# Designing a minibinder against a Micromonosporaceae membrane protein

How does a small protein hold on to a site built from strands and loops? A strand offers backbone hydrogen bonds, but the side chains around it mix greasy, polar and charged groups, and a binder has to suit them all. Here the target is a membrane protein from Micromonosporaceae, possibly a single domain of it, and the binder has 91 residues.

Target sequence: MKRSLASIALMGATVMLMSACQKTATGPLETRYELTGDAQATVTPSITSVDDSGEPRTVTEEKANVPWSQLLVINQGETVLEATPSKGALACRIVVEKKEVAKVTGASGQKVTCKAGVGE

Starting binder: QARWTIRELDRPGRDEDAPALYEIRSPRGRIAYFNISRRQGEALYDLLRDPEEARELRERTAPATTDAEEWRAFIEFFREYWRRVEEARRQ

Folding the sequences together gives this model.
């Protein structure tokens, strides 16, 4: 009856936890961007990311249907999703590694802006 | 035979640590964009060209039943690969 050997397995888990606690290290992170709203609306989504070098990069789509989503993989820094609906109210979301880190619901016809830090 | 592919779309800076934009295509034709450093992009090119690494990538991503699961497996594998690259550079 030696449950002390289960401690060895726990030490392995501790090593995993130490690695997870080092989130300051760079690594590409799954960043998902979503827009929801009126099913008849179109949007002009714009995603801007600023990395540790301070240089912004913007990805835009001229006209898209709602619902809309995009996957971007980025290291760390700040990210912004902006969009204006052709009609109705629009909501934006940013999800980093399965965690919702930003959500905004706008007034009818108004631009929405979701901002989040990634990899902090 | 469908495979993971990569294409560099844009490179605004000259610094190898500056971000560049890459298009990654899954074997099923789904596309995601990687806004990552040029060094990381080159590591992705190396990963996909290395027969052993490409095989392991396919094995890690094959069980996925959704696009989201497939991309997560890809990203996790690349994160592990990148960590190995960084460790090797410290030697």
């Amino acid at each position: 009856m030696k449950r002390s050997l289960a401690s060895i397995a726990l030490m392995g888990a501790t090593v995993m936890l130490m690695s997870a606690c080092q989130k300051t290290a760079t690594g590409p992170l799954e960043t998902r961007y979503e827009l929801t709203g009126d099913a008849q609306a179109t949007v002009t989504p714009s995603i801007t990311s600023v990395d540790d070098s301070g240089e912004p990069r913007t990805v835009t789509e001229e006209k898209a249907n709602v619902p809309w989503s995009q996957l971007l993989v980025i290291n760390q820094g700040e990210t912004v999703l902006e969009a204006t609906p052709s009609k109705g109210a629009l909501a934006c979301r940013i999800v980093v590694e399965k965690k919702e880190v930003a959500k905004v619901t706008g007034a009818s016809g108004q631009k929405v802006t979701c901002k989040a830090g990634v990899g902090e | 035979q469908a495979r993971w592919t990569i294409r560099e779309l844009d490179r605004p800076g000259r610094d190898e640590d500056a971000p560049a934009l890459y298009e990654i295509r899954s074997p099923r034709g789904r596309i995601a964009y990687f806004n990552i450093s040029r060094r990381q992009g080159e590591a992705l090119y190396d990963l996909l060209r290395d027969p052993e690494e490409a095989r392991e990538l396919r094995e890690r991503t094959a069980p996925a039943t959704t696009d989201a699961e497939e991309w997560r497996a890809f990203i996790e594998f690349f994160r592990e690969y990148w960590r190995r690259v960084e460790e090797a550079r410290r030697q």

Every structure and every effect on binding described here comes from computation, with no experiment behind it.

At the start, the binder's third strand pairs with the target's backbone at V73. The binder's third helix lies over target P28 and E30, and one of its loops reaches target R57. Each variant is made from, and compared with, the best design so far, called the baseline.

## A32L and F78Y

Binder A32, in the third strand, touches target L71, and F78, in the third helix, rests against target P28. What happens when they become leucine and tyrosine?

The modelled interaction gets weaker. Y78 stays on P28 and L32 reaches both L71 and V73, but the binder shifts. Its S37 and R39 find target D52 and its R79 meets L29, while its D10 and P12 leave R57 and its W71 leaves L71. The added bulk may push the binder out of position, though either change could be responsible.

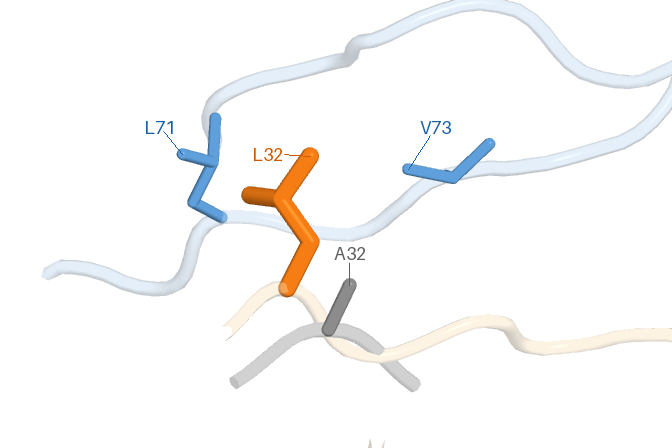
A32L beside target L71 and V73, with the old side chain gray, the new one orange and target residues blue. The close-ups each come from a single predicted structure, whose polar contacts are dashed; the description keeps to bonds found in a majority of the models.

## F34Y and E86Q

Binder F34, in the third strand, lies against target V73, while E86, in the third helix, has no lasting contact. What follows from adding a hydroxyl to the first and neutralizing the second?

Predicted affinity decreases sharply, and the binder can no longer be placed reliably. A hydroxyl may be costly in a greasy setting, but the effect of E86Q cannot be separated out.

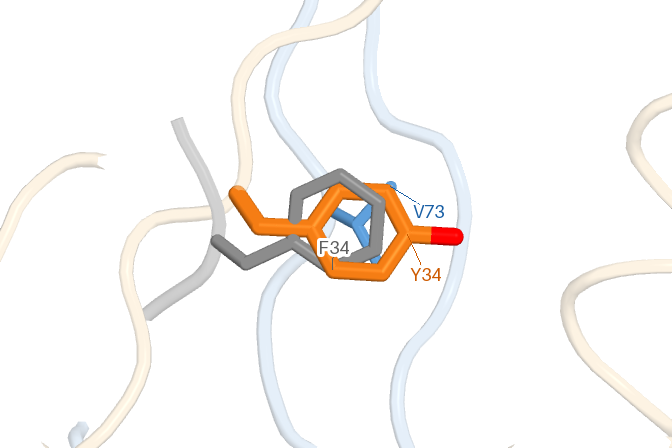
F34Y beside target V73.

## F34Q

Can glutamine stand in for the binder's phenylalanine against target V73?

This single change is predicted to destabilize the complex greatly, leaving no trustworthy binding arrangement. A flexible, polar amide probably cannot replace the ring's hydrophobic surface.

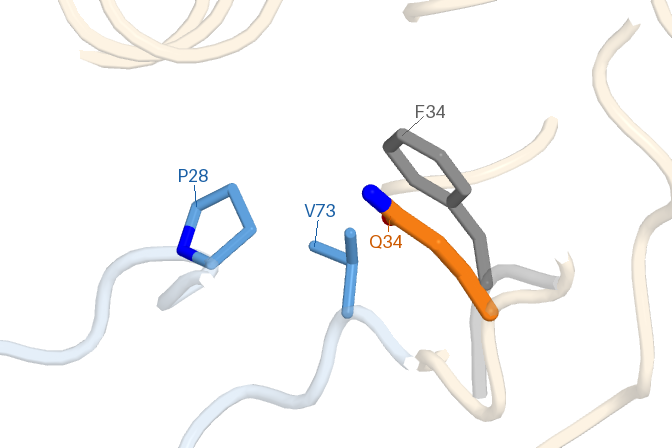
F34Q near target P28 and V73, with the variant laid onto the earlier design's pose.

## P19A and R38Y

Binder P19, in the second strand, touches target D51, and R38, in the first helix, makes no regular contact. How do alanine and tyrosine fare here?

The modelled interaction gets stronger, and the pair enters the baseline. A19 still touches D51, and its backbone now hydrogen-bonds to target R57, while Y38 stays out of the interface. Removing proline's ring may let the backbone settle into that bond, although Y38 could contribute indirectly.

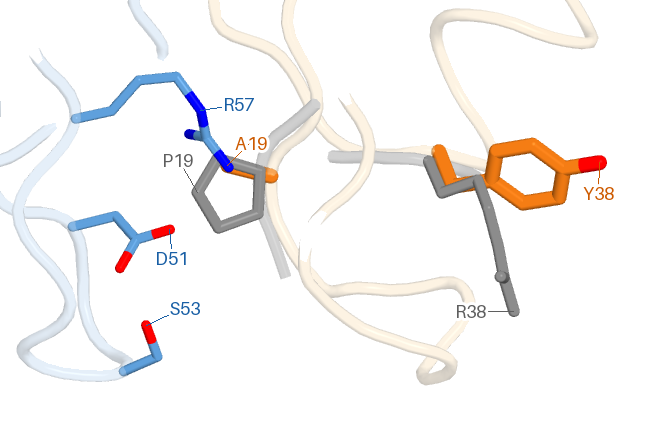
P19A and R38Y, with target D51, S53 and R57.

## N35H

Binder N35, in the third strand, lies against target R57 and pairs backbone to backbone with V73. What does histidine do in its place?

Predicted affinity increases, so H35 is carried forward. It keeps both contacts and also touches and hydrogen-bonds to target S49, while binder D10 settles against R57. The imidazole ring seems to suit this polar patch by offering a flat surface and a hydrogen-bonding group together.

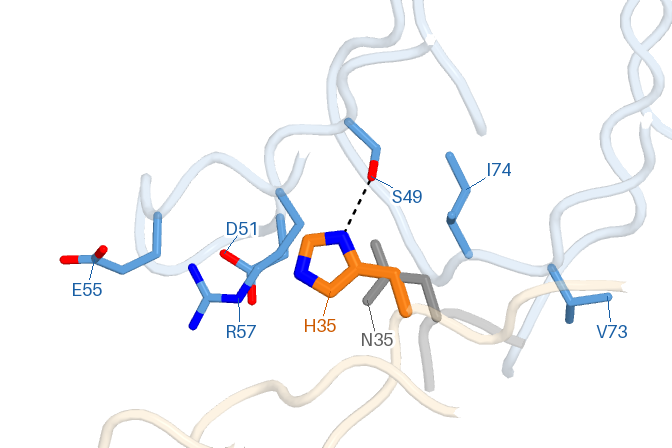
N35H among target S49, D51, E55, R57, V73 and I74.

## E8R and R30D

Neither E8, in the binder's first strand, nor R30, in its third, holds a contact with the target. Does reversing both charges matter?

The pair is predicted to stabilize the complex and joins the baseline. Neither new residue engages the target, so the contacts do not explain the gain.

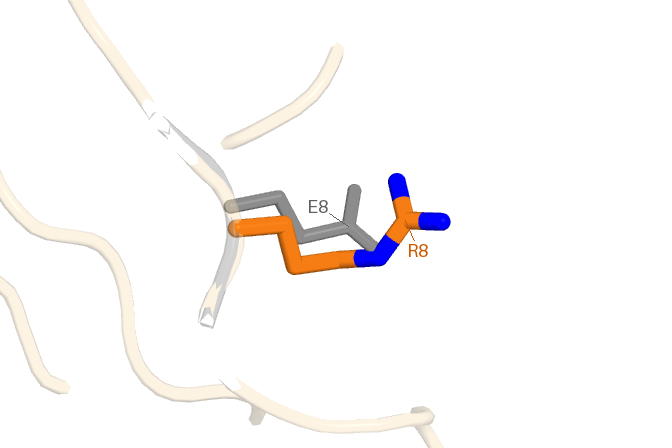
E8R, with no target residue close enough to be drawn.

## D10E and A32E

Binder D10, in a loop, lies against target R57 and forms a salt bridge with it, and A32 touches target L71. What if both become glutamate?

The modelled interaction gets much weaker, and the binder's placement becomes uncertain. A carboxylate beside a greasy leucine is a plausible cause, but this variant alone cannot divide the blame.

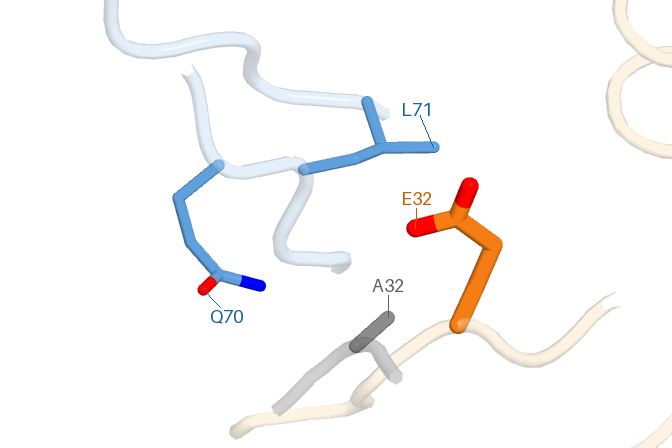
A32E beside target Q70 and L71.

## F34W and I75G

Binder F34 and I75 both rest on target V73, and I75, in the third helix, also touches target E30. Can a larger ring at 34 combine with glycine at 75?

Predicted affinity falls steeply, with no dependable model of the complex. Glycine removes hydrophobic cover and tends to loosen helices, and tryptophan may be too large. Either could account for the loss.

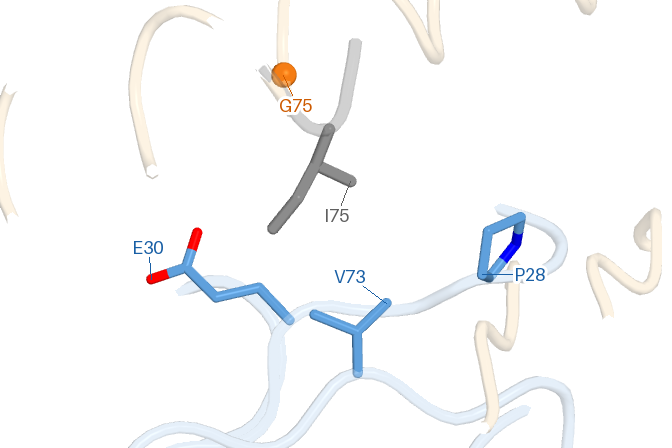
I75G near target P28, E30 and V73, with the variant laid onto the earlier design's pose.

## A19I and R79H

The backbone of binder A19 bonds to target R57. Binder R79, in the third helix, touches target P28, hydrogen-bonds to its backbone and forms a salt bridge with E97. How do isoleucine and histidine compare?

Together they are predicted to destabilize the complex severely, and no convincing arrangement emerges. Histidine is shorter than arginine and mostly neutral, so it probably cannot keep those bonds. Isoleucine may also crowd position 19.

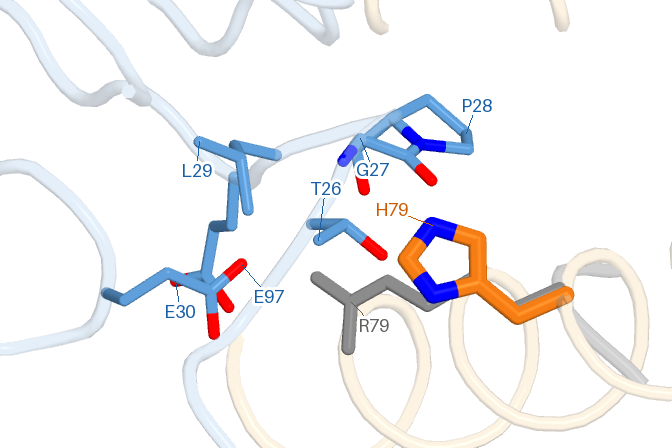
R79H near target P28, E30 and E97, with the variant laid onto the earlier design's pose.

## D10E

Binder D10 both rests against target R57 and pairs with its charge. What does one extra methylene do on its own?

The modelled interaction gets weaker. E10 keeps the salt bridge but loses the close packing, which suggests that length matters as well as charge. The loss is smaller than when A32E came with it, implying that E32 added to that earlier drop.

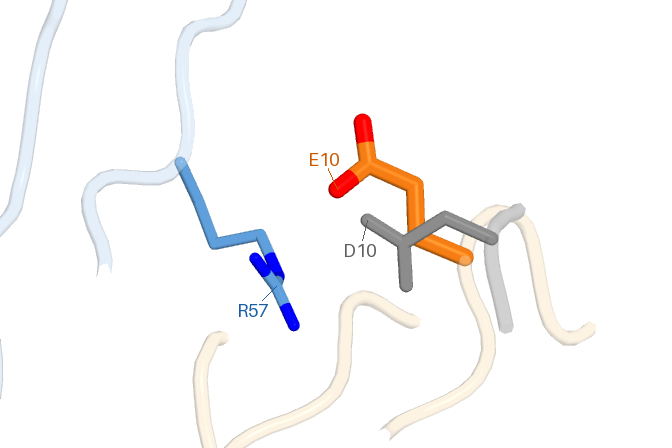
D10E beside target R57.

## D10Y and I36L

Binder D10 holds the salt bridge to target R57, while I36, in the third strand, only grazes target P28, V73 and N75. What comes of tyrosine and leucine here?

Predicted affinity decreases greatly. Y10 lies against R57 but cannot form a salt bridge, and L36 settles on P28. Binder H35 trades target D51 for I74, and binder I31 loses its backbone bond to Q70. The missing charge pair is a likely cause, and L36 may disturb the strand too.

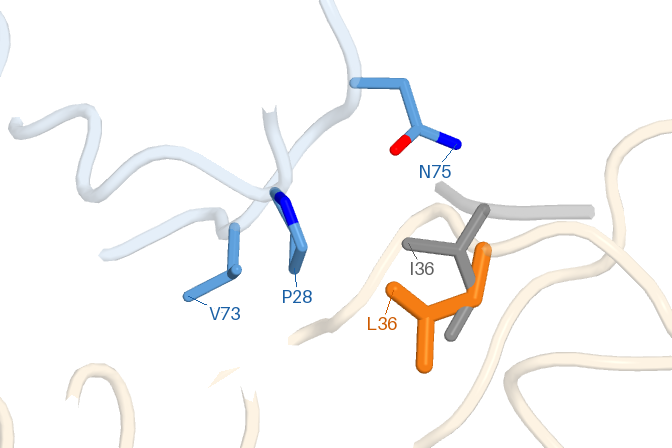
I36L beside target P28, V73 and N75.

## I36V and R79E

Binder I36 brushes target P28, V73 and N75, and R79 bonds to P28 and E97. What is the effect of trimming one and reversing the other's charge?

These changes are predicted to destabilize the complex. V36 only skims V73 and N75. E79 still touches P28 but loses both the hydrogen bond and the salt bridge, and binder R72 slips off target K98. An acid is probably a poor partner for E97, although V36 may share responsibility.

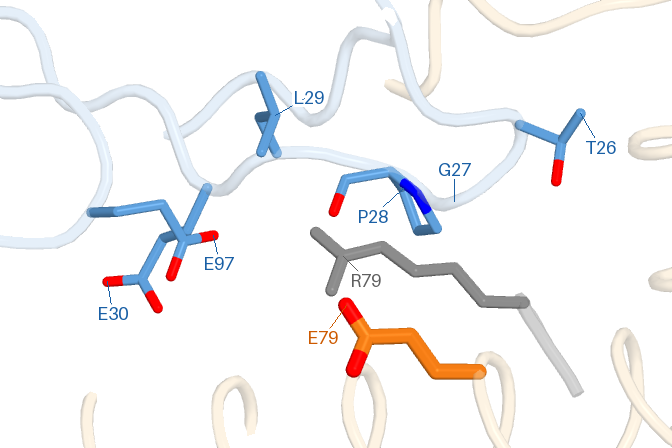
R79E near target P28, E30 and E97.

## H35Y and R79S

Binder H35 hydrogen-bonds to target S49 and in this baseline also touches V50, D51 and R57, while R79 links P28 and E97. How does a larger ring do alongside a small serine?

The modelled interaction gets far weaker. Y35 keeps the backbone pairing with V73, reaches I74 and bonds to the backbone of E55, but gives up D51 and the hydrogen bond to S49. S79 hardly reaches P28, and binder R72 leaves K98 and picks up the salt bridge to E97. The new bonds apparently do not repay the lost ones.

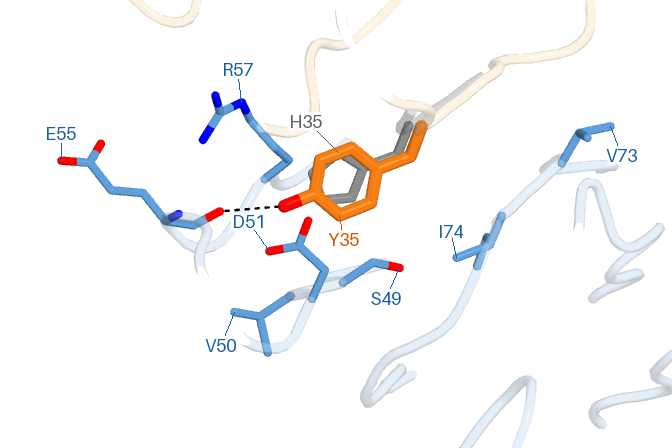
H35Y among target S49, V50, D51, E55, R57, V73 and I74.

## I31Y and I36Y

In the binder's third strand, I31 bonds through its backbone to target Q70, and I36 lightly contacts P28, V73 and N75. What happens with tyrosine at both?

Predicted affinity drops heavily, and the binder finds no reliable position. Isoleucine favors strand geometry, and bulky rings may upset the packing that positions this strand. Neither change is tested alone.

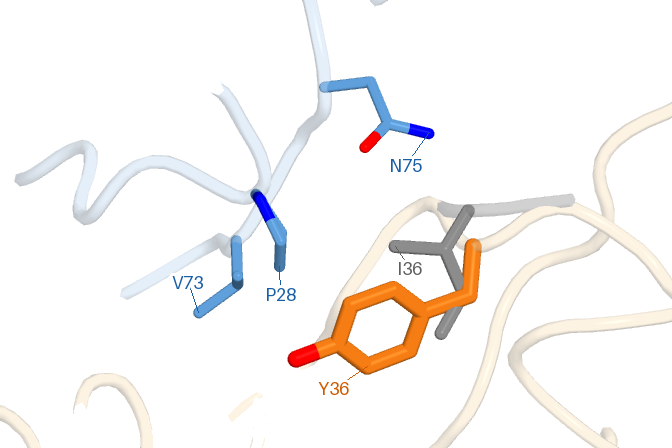
I36Y near target P28, V73 and N75, with the variant laid onto the earlier design's pose.

## R14E and H35N

Binder R14 sits in a loop without a settled target contact, and H35 spans target S49, V50, D51 and R57. What if the first turns acidic and the second returns to asparagine?

The modelled interaction weakens. E14 does not engage the target either, and N35 keeps only R57 and the backbone pairing with V73. This mirrors the earlier gain from N35H, so losing histidine is the likelier cause.

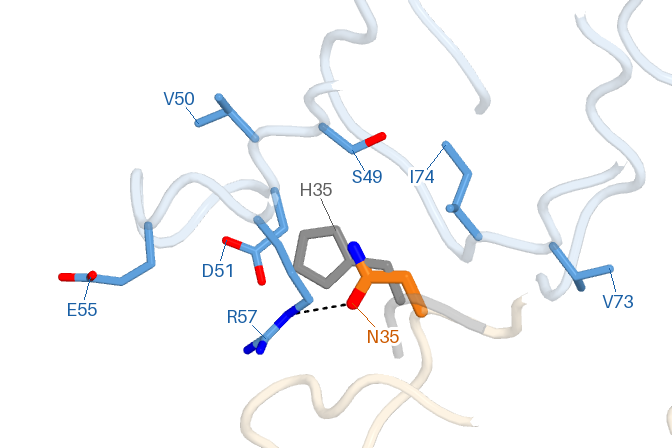
H35N among target S49, V50, D51, E55, R57, V73 and I74.

## L21K and R79H

Binder L21, in the second strand, rests against target R57 and V59, and R79 bonds to P28 and E97. How does lysine at 21 go with histidine at 79?

The pair is predicted to destabilize the complex greatly, leaving its geometry in doubt. Lysine would put a positive charge beside R57 and a greasy valine. However, R79H also appeared in an earlier large loss and might be enough by itself.

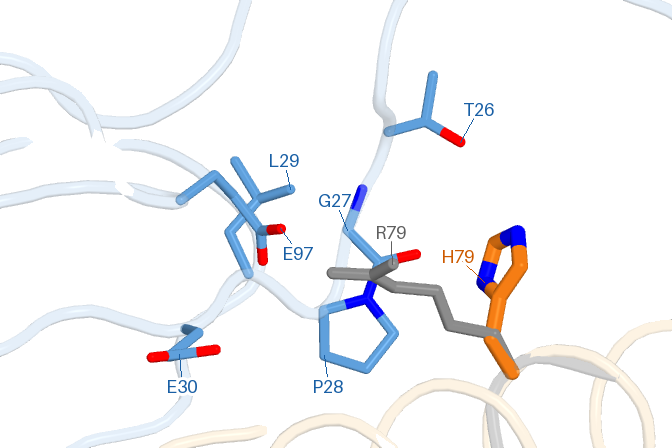
R79H near target P28, E30 and E97, with the variant laid onto the earlier design's pose.

## L21I and R83I

Binder L21 covers target R57 and V59, whereas R83, in the third helix, has no persistent contact. What does isoleucine do at each?

Predicted affinity decreases markedly. I21 keeps R57 but loses V59, and I83 stays clear of the target. Binder D10 no longer lies snugly against R57, and H35 trades target D51 for L72. Branching closer to the backbone may spoil the fit at 21, though I83 could affect its helix.

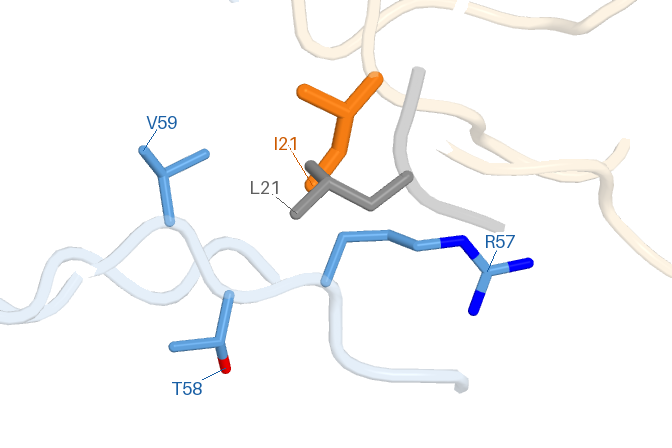
L21I beside target R57, T58 and V59.

## R60I

Binder R60, in the second helix, makes no sustained contact with the target. Does a hydrophobic replacement register?

Predicted affinity is essentially unchanged. I60 also stays out of the interface, and the change is not kept.

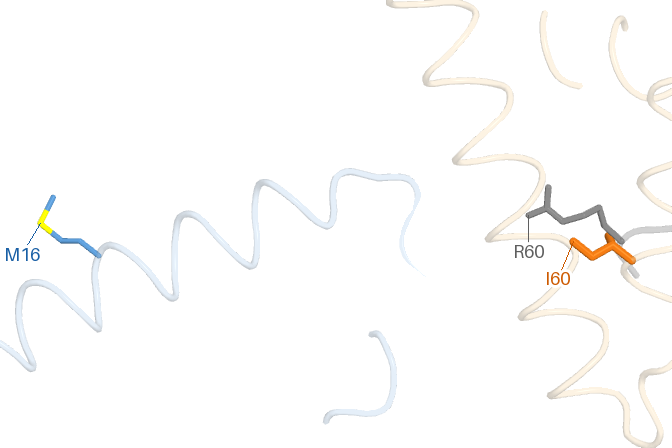
R60I with target M16.

## What this target wants from a binder

The best design carries E8R, P19A, R30D, N35H and R38Y. Its modelled interaction is far stronger than that of the start, and its interface is predicted with confidence.

Final binder: QARWTIRRLDRPGRDEDAAALYEIRSPRGDIAYFHISYRQGEALYDLLRDPEEARELRERTAPATTDAEEWRAFIEFFREYWRRVEEARRQ

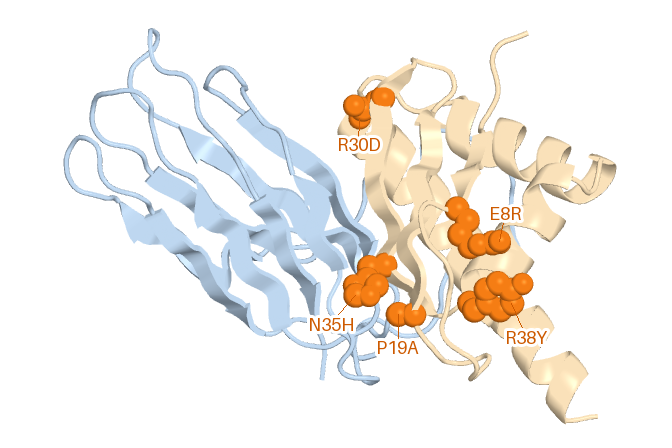
The whole final complex, with the target pale blue, the binder pale orange and side chains that differ from the start as orange spheres.

The predictions favor a binder strand that pairs with the target's backbone, with Y33 bonding to L71 and V73 and H35 to V73. Along it they favor a small A32 against target L71, a nonpolar F34 against V73, and histidine at 35 to reach S49. Around target R57, they favor the short acid D10, the backbone bond from A19, and a leucine at 21 that also covers V59.

In the binder's third helix, the favored design keeps W71, I75 and F78 as hydrophobic cover for target L71, V73 and P28. Its R72 pairs with target E30, and the long, positive R79 reaches both the backbone of P28 and E97. In the first helix, Q40 bonds to target N75. Of these, W71, R72 and Q40 are never varied.

The clearest things to avoid, by these predictions, are glutamine at 34 and a longer acid at 10. Evidence from paired changes also argues against bulk or charge at 32, replacing the isoleucines at 31, 36 and 75, and giving up L21 or R79.